Student: The target is a histidine phosphatase family protein from Bacteroidota.

Target sequence: MMFLPGDCSLNLQNTVLFLKPCFMFKQKIINLSSVLTIALLLASCSRNAIYIVRHAEKATANANMSSDVPLSADGEQRAQNLKKLLLDKNVQAIFSTPYIRTKSTAKPLSDATQVAVQLYSPKDTTDLFIARVKAIQKRNVLIVGHSNTVDGLVNKLMGQQLLTDLPETEYDNLFIVKRKGKKYSFEKRKY

Starting binder sequence: MTRKERELEALIEEIDRYFAQNNPEVQQEFQNIVQEYRQRMQQARQAGGGAGRQARRETIKLFAFEAQTMLEDYPEFRKKLRQFLQ

Folding the sequences together gives this model.
Amino acid sequence: MMFLPGDCSLNLQNTVLFLKPCFMFKQKIINLSSVLTIALLLASCSRNAIYIVRHAEKATANANMSSDVPLSADGEQRAQNLKKLLLDKNVQAIFSTPYIRTKSTAKPLSDATQVAVQLYSPKDTTDLFIARVKAIQKRNVLIVGHSNTVDGLVNKLMGQQLLTDLPETEYDNLFIVKRKGKKYSFEKRKY
Amino acid sequence: MTRKERELEALIEEIDRYFAQNNPEVQQEFQNIVQEYRQRMQQARQAGGGAGRQARRETIKLFAFEAQTMLEDYPEFRKKLRQFLQ
Repeated sequence: MMFLPGDCSLNLQNTVLFLKPCFMFKQKIINLSSVLTIALLLASCSRNAIYIVRHAEKATANANMSSDVPLSADGEQRAQNLKKLLLDKNVQAIFSTPYIRTKSTAKPLSDATQVAVQLYSPKDTTDLFIARVKAIQKRNVLIVGHSNTVDGLVNKLMGQQLLTDLPETEYDNLFIVKRKGKKYSFEKRKY
Repeated sequence: MTRKERELEALIEEIDRYFAQNNPEVQQEFQNIVQEYRQRMQQARQAGGGAGRQARRETIKLFAFEAQTMLEDYPEFRKKLRQFLQ
């Protein structure tokens, strides 16, 4: 946003002979106003969206399989749908826990955007991970987590208890935390 | 051991017995995180005092989160584990 027209344009035009005290006072006001205006513009332009999902549907494990199974066919399709939904959202940071199901949920968008998946521990629903995410002020973010962590992530980002226990059968919730300056807003969609 | 610690050990034994019968691969994965939990609890008890108490509370909570994540398909175990998250 530019300077107010009346204050900025006329005083720069004329001369160094515009009395030193007047010029210095006007320069100090202009410099302080410019710094404040730049700070206000930076605050008003500081916005991002944080997209948070649970991992997509996983394959059914049998008695001889690890608990860390790949996505099911439905889960692979959901990961593709997540990519399609977010491809035009300028996501530039992607986080996943180290499980196959969470990484595979993030992979289609990561591949399409060439944004690397950064790992976080599911134990890091703590202030450390939240601080990492909050430090990202102008880039949109995808976070892939678990049914027992996603509500805590949203609540900590929002600073209030908006979500409680998520159903274990729901894989289609898209949680959106938007920052606009110092204001946070929350939206839940299906996908 | 506190009451909460005894209750968690009882739940651990219940979960271990279930997977011994139903999925030995998951039993081994579960026992790996149980071994880490017990080692951290022992270290926290050796530290003692307020720092030791806080370390035990944190260790219980982190184990419960990790166990819930592993046991996604087992809602009754996840429900029982929930009491250890707070």

Tutor: All structures and outcomes here are computed predictions, not experimental measurements.

Student: What does the binder mutation E72R do?

Tutor: E72, in a binder loop, forms salt bridges with target R54 and R101 and a hydrogen bond with target H55. The predicted effect is strongly negative. The variant cannot be placed reliably on the target, so its contacts are unknown. A positive side chain is probably repelled by the two arginines that glutamate attracts.

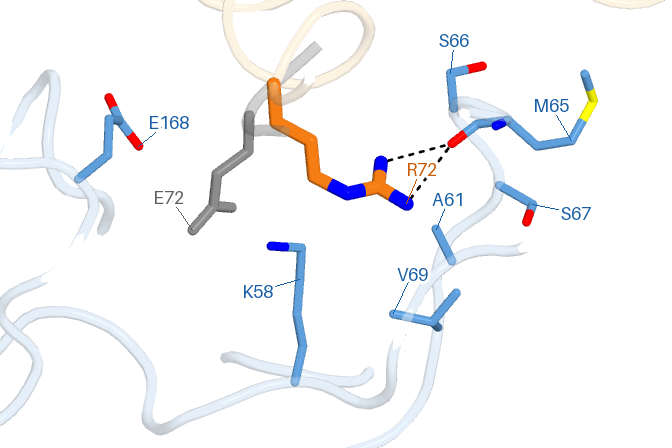
Binder mutation E72R, with the old side chain gray, the new one orange, and target residues including K58, M65 and E168 blue. Throughout, dashed lines are the polar contacts of just the one model drawn; a bond that most other predictions lack is treated as absent in the text.

Student: What about E29Q?

Tutor: From the binder's second helix, E29 rests against target S66 and hydrogen-bonds to S66, S67 and the S67 backbone. Predicted affinity is far lower with glutamine, and no dependable binding arrangement emerges. The two side chains are similar in size, which suggests that the serines favor a charged carboxylate with both oxygens accepting hydrogen bonds.

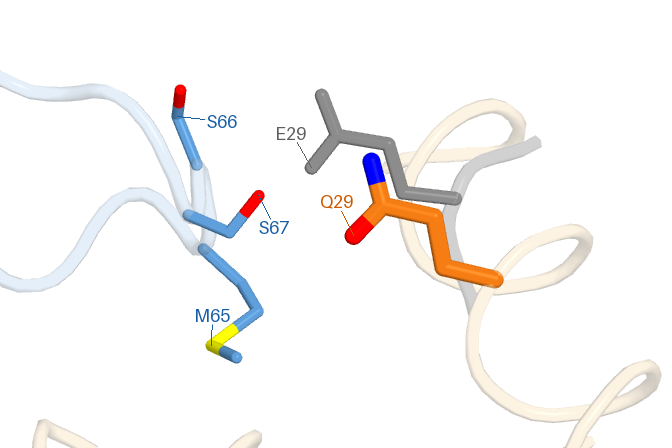
Binder mutation E29Q with target M65, S66 and S67.

Student: How does T69S fare?

Tutor: T69, in the binder's third helix, sits against target Y99 and H146 and hydrogen-bonds to target N148, while its backbone bonds to target R101. This variant is predicted to bind worse. Serine keeps only the backbone bond. Binder F65 and E72 gain some packing, but binder E66 loses its hold on target K123. Threonine's methyl group likely fills space by the aromatic rings and orients the hydroxyl.

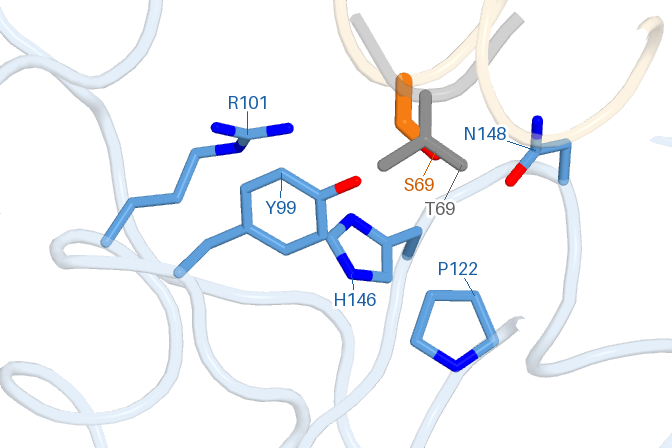
Binder mutation T69S with target Y99, R101, P122, H146 and N148.

Student: And E29N?

Tutor: This replaces the glutamate bonded to target S66 and S67 with asparagine. The predicted effect is negative and large, leaving the binder's placement uncertain. Being both neutral and shorter, asparagine probably lacks the reach as well as the charge for those bonds.

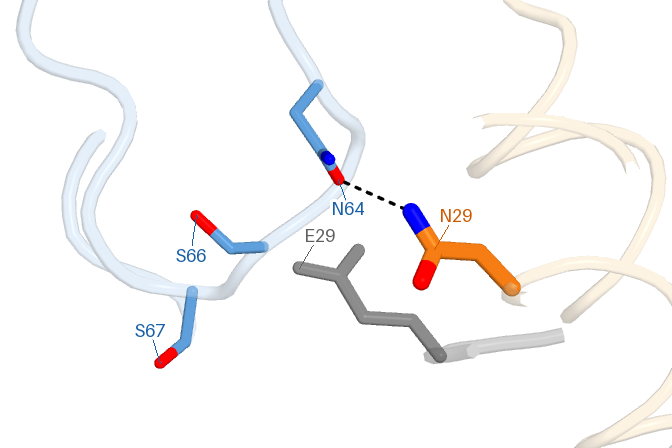
Binder mutation E29N with target N64, S66 and S67.

Student: What happens with R40E?

Tutor: R40, in the binder's second helix, holds a positive charge near target K123, which is also positive. Predicted affinity is higher, and this variant replaces the starting design as the incumbent. E40 makes only marginal contact with the lysine here, so the gain likely comes from exchanging repulsion for attraction at a distance.

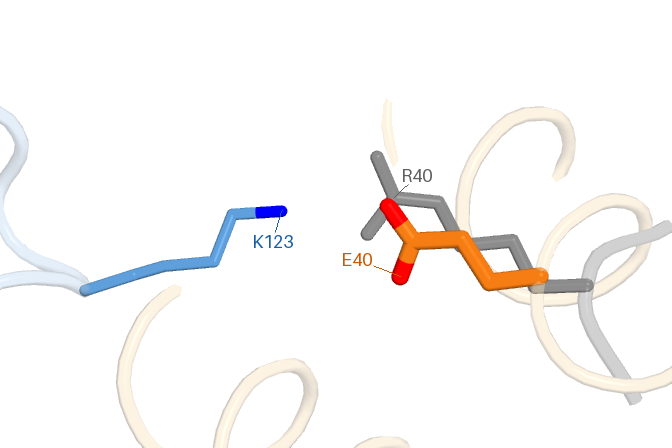
Binder mutation R40E with target K123.

Student: With R40E carried forward, what does V26M do?

Tutor: V26, also in the second helix, lies against target S67. The variant is predicted to bind worse than the incumbent. Methionine touches both S66 and S67, but binder E29 loses its contacts with S66, and binder N23 loses a hydrogen bond to the backbone of target N62. The longer side chain seems to crowd its neighbors off this target loop.

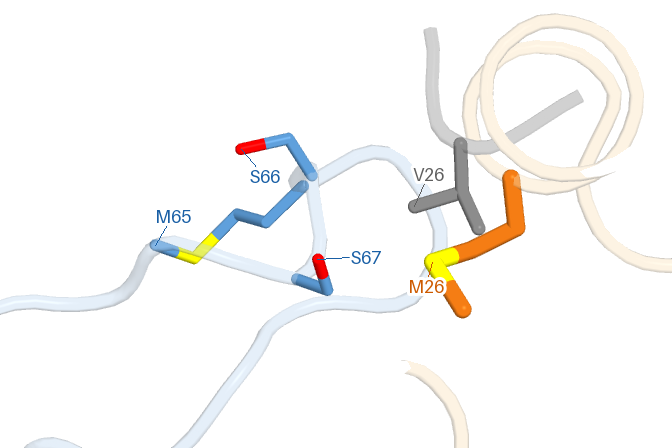
Binder mutation V26M with target M65, S66 and S67.

Student: How about E66A?

Tutor: Binder E66, in the third helix, lies alongside target K123 and forms a salt bridge with it. Here the predicted effect is negative. Alanine only grazes target Y99. Elsewhere, binder T69 loses its bond to target N148, and binder R78 its packing against target E168. Removing a charge partner for the lysine is the likeliest cost.

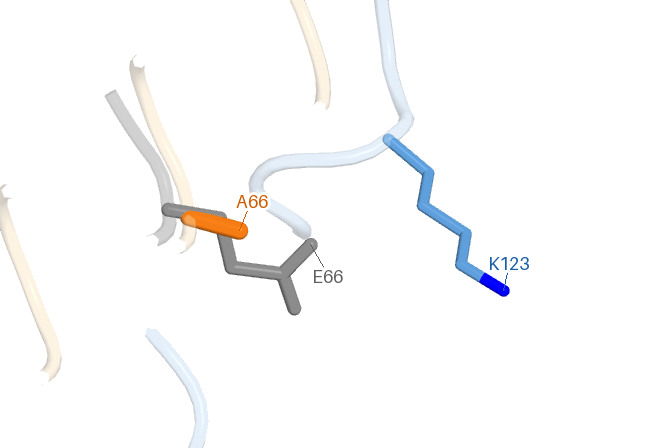
Binder mutation E66A with target K123.

Student: What comes of E72D?

Tutor: In the incumbent, E72 pairs with target R54 and R101, hydrogen-bonds to H55 and leans on K58. Predicted affinity is much lower with aspartate. It retains the salt bridges and the hydrogen bond, losing only the K58 packing, so the contacts hardly explain so large a drop. Perhaps the shorter side chain reaches its partners only with strained geometry.

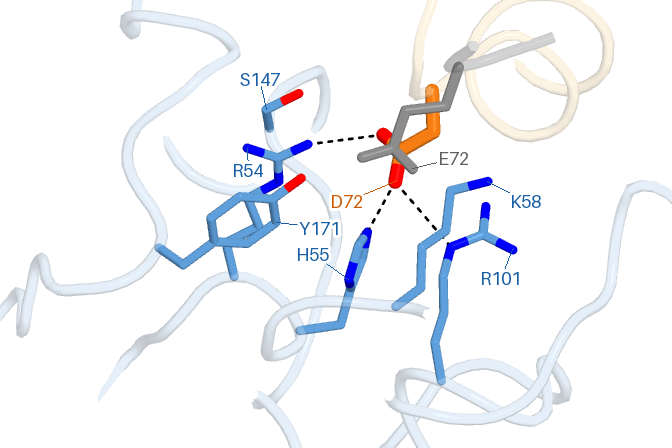
Binder mutation E72D with target residues including R54, H55, K58 and R101.

Student: And Q68R?

Tutor: Binder Q68, in the third helix, hydrogen-bonds to target N148. With arginine, the design is predicted to bind worse. R68 makes a salt bridge with target D165 instead, while the backbone of binder F65 also lets go of N148 and binder R78 loses its packing against target E168. The new charge pair apparently cannot repay the lost hydrogen bonds.

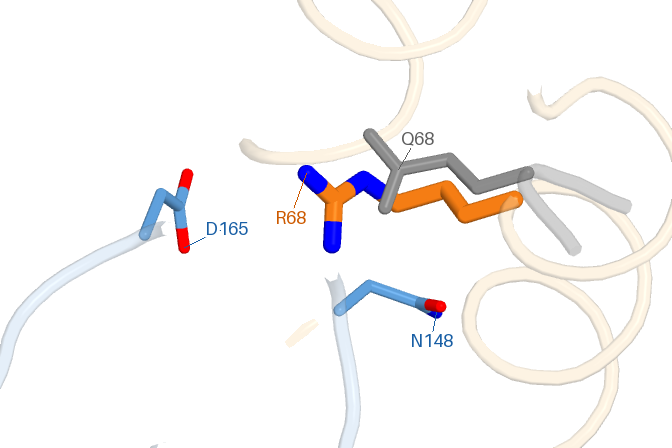
Binder mutation Q68R with target N148 and D165.

Student: What does E29Q do now that R40E is present?

Tutor: Binder E29 still bonds to target S66, S67 and the S67 backbone. The predicted effect is again strongly negative. Glutamine keeps just the bond to S66, and binder N23 loses its bond to target N62, despite a little new packing elsewhere. This supports the inference that holding S67 takes a carboxylate.

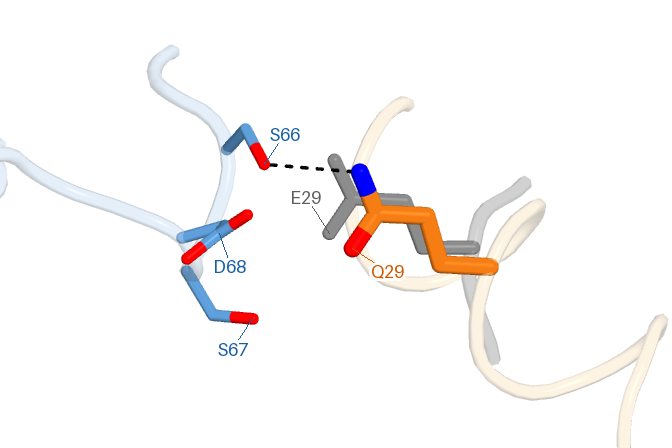
Binder mutation E29Q with target S66, S67 and D68.

Student: How does F65L compare?

Tutor: Binder F65, in the third helix, hydrogen-bonds through its backbone to target N148. The leucine variant is predicted to bind better, making R40E+F65L the incumbent. The backbone bond is unchanged, so the contacts offer no explanation. A smaller hydrophobic side chain may simply fit more easily.

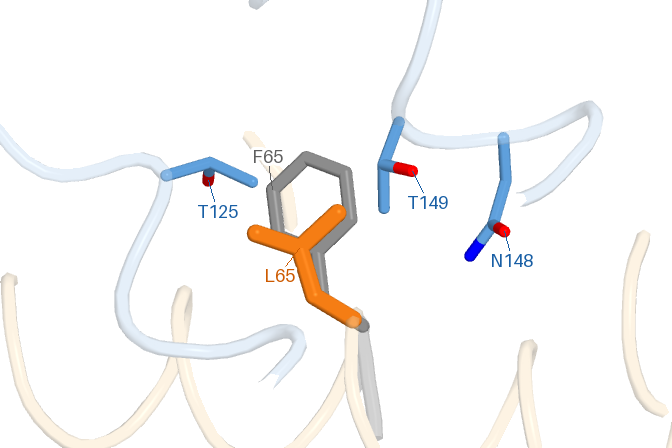
Binder mutation F65L with target T125, N148 and T149.

Student: What about E25V?

Tutor: E25, in the binder's second helix, touches target S66. Predicted affinity is about the same, and the incumbent stays. Valine touches target M65 too, and binder Q68 gains packing against target N148, while binder E66 loses packing against target K123. These shifts may cancel or may matter little.

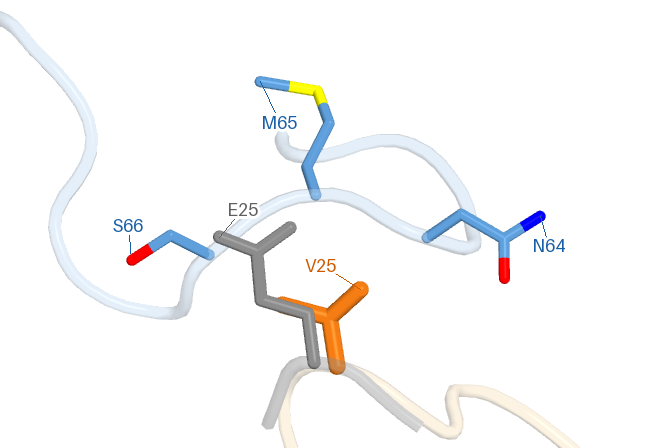
Binder mutation E25V with target N64, M65 and S66.

Student: What happens with L62G?

Tutor: Binder L62, in the third helix, presses against target K123. The predicted effect is positive, and R40E+L62G+F65L becomes the incumbent. Glycine scarcely reaches target K123 and T125, but binder L65 now settles against K123. Glycine usually costs helix stability, so the benefit plausibly comes from clearing room around the lysine.

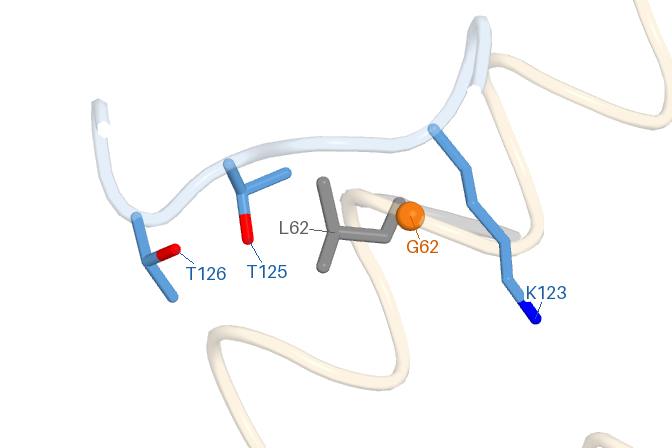
Binder mutation L62G with target K123, T125 and T126.

Student: And E25V on this incumbent?

Tutor: Binder E25 now rests against both M65 and S66 of the target. The predicted effect is essentially neutral, so the mutation is not kept. Valine makes the same contacts, suggesting that they do not depend on a carboxylate.

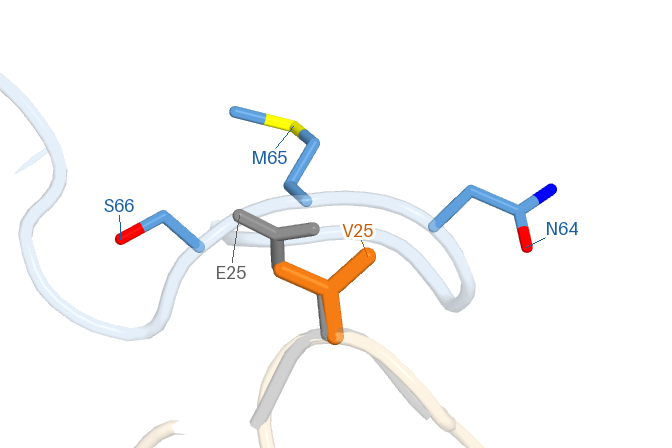
Binder mutation E25V with target N64, M65 and S66.

Student: What does E25K do?

Tutor: It reverses the charge of that same residue beside target M65 and S66. The variant is predicted to bind about as well as the incumbent, which stays. Lysine touches only S66, and binder L65 loses its packing against target K123. Since acidic, hydrophobic and basic side chains fare alike, position 25 probably contributes little that is specific.

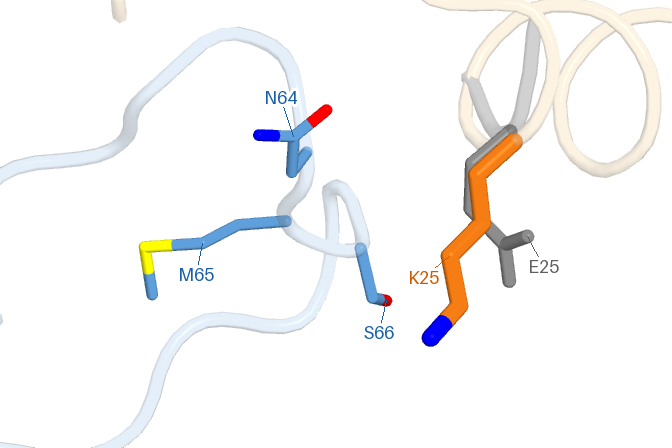
Binder mutation E25K with target N64, M65 and S66.

Student: Which design is best overall?

Tutor: R40E+L62G+F65L, which is predicted to bind far better than the start. Its interface is modelled with confidence, and in it binder E40 joins E36 and E66 in forming salt bridges with target K123.

Its sequence: MTRKERELEALIEEIDRYFAQNNPEVQQEFQNIVQEYRQEMQQARQAGGGAGRQARRETIKGFALEAQTMLEDYPEFRKKLRQFLQ

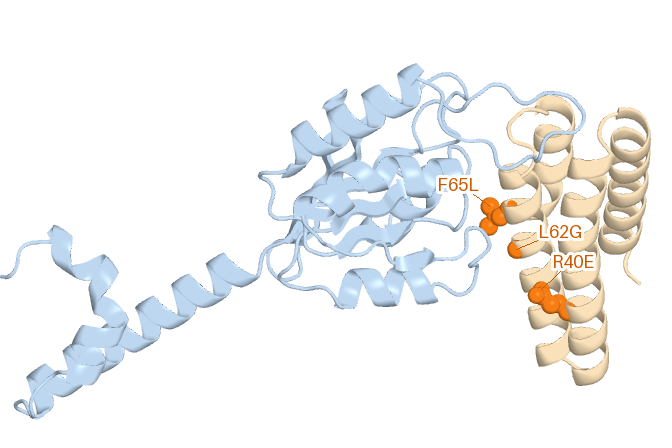
The whole final complex, with the target pale blue, the binder pale orange, and side chains that differ from the start as orange spheres.

Student: So what does this target want from a binder?

Tutor: Above all, the predictions favor glutamate at binder positions 72 and 29. E72 meets target R54, H55 and R101, where neither arginine nor the shorter aspartate substitutes. E29 holds target S66 and S67, where neutral amides fare much worse.

Around target K123, they favor acidic side chains at binder positions 40 and 66, with less bulk nearby: glycine over leucine at 62, and leucine over phenylalanine at 65. They also favor threonine at 69 against target Y99 and H146, glutamine at 68 for target N148, and compact valine at 26. Position 25 tolerates the substitutions tried. Binder N23, E36, D73, R78 and R82 add modelled hydrogen bonds or salt bridges, though no variant tests them.

The predictions argue against positive charge facing the target's basic residues, against shortening or neutralizing the key glutamates, and against longer side chains that gain a contact at the expense of existing hydrogen bonds.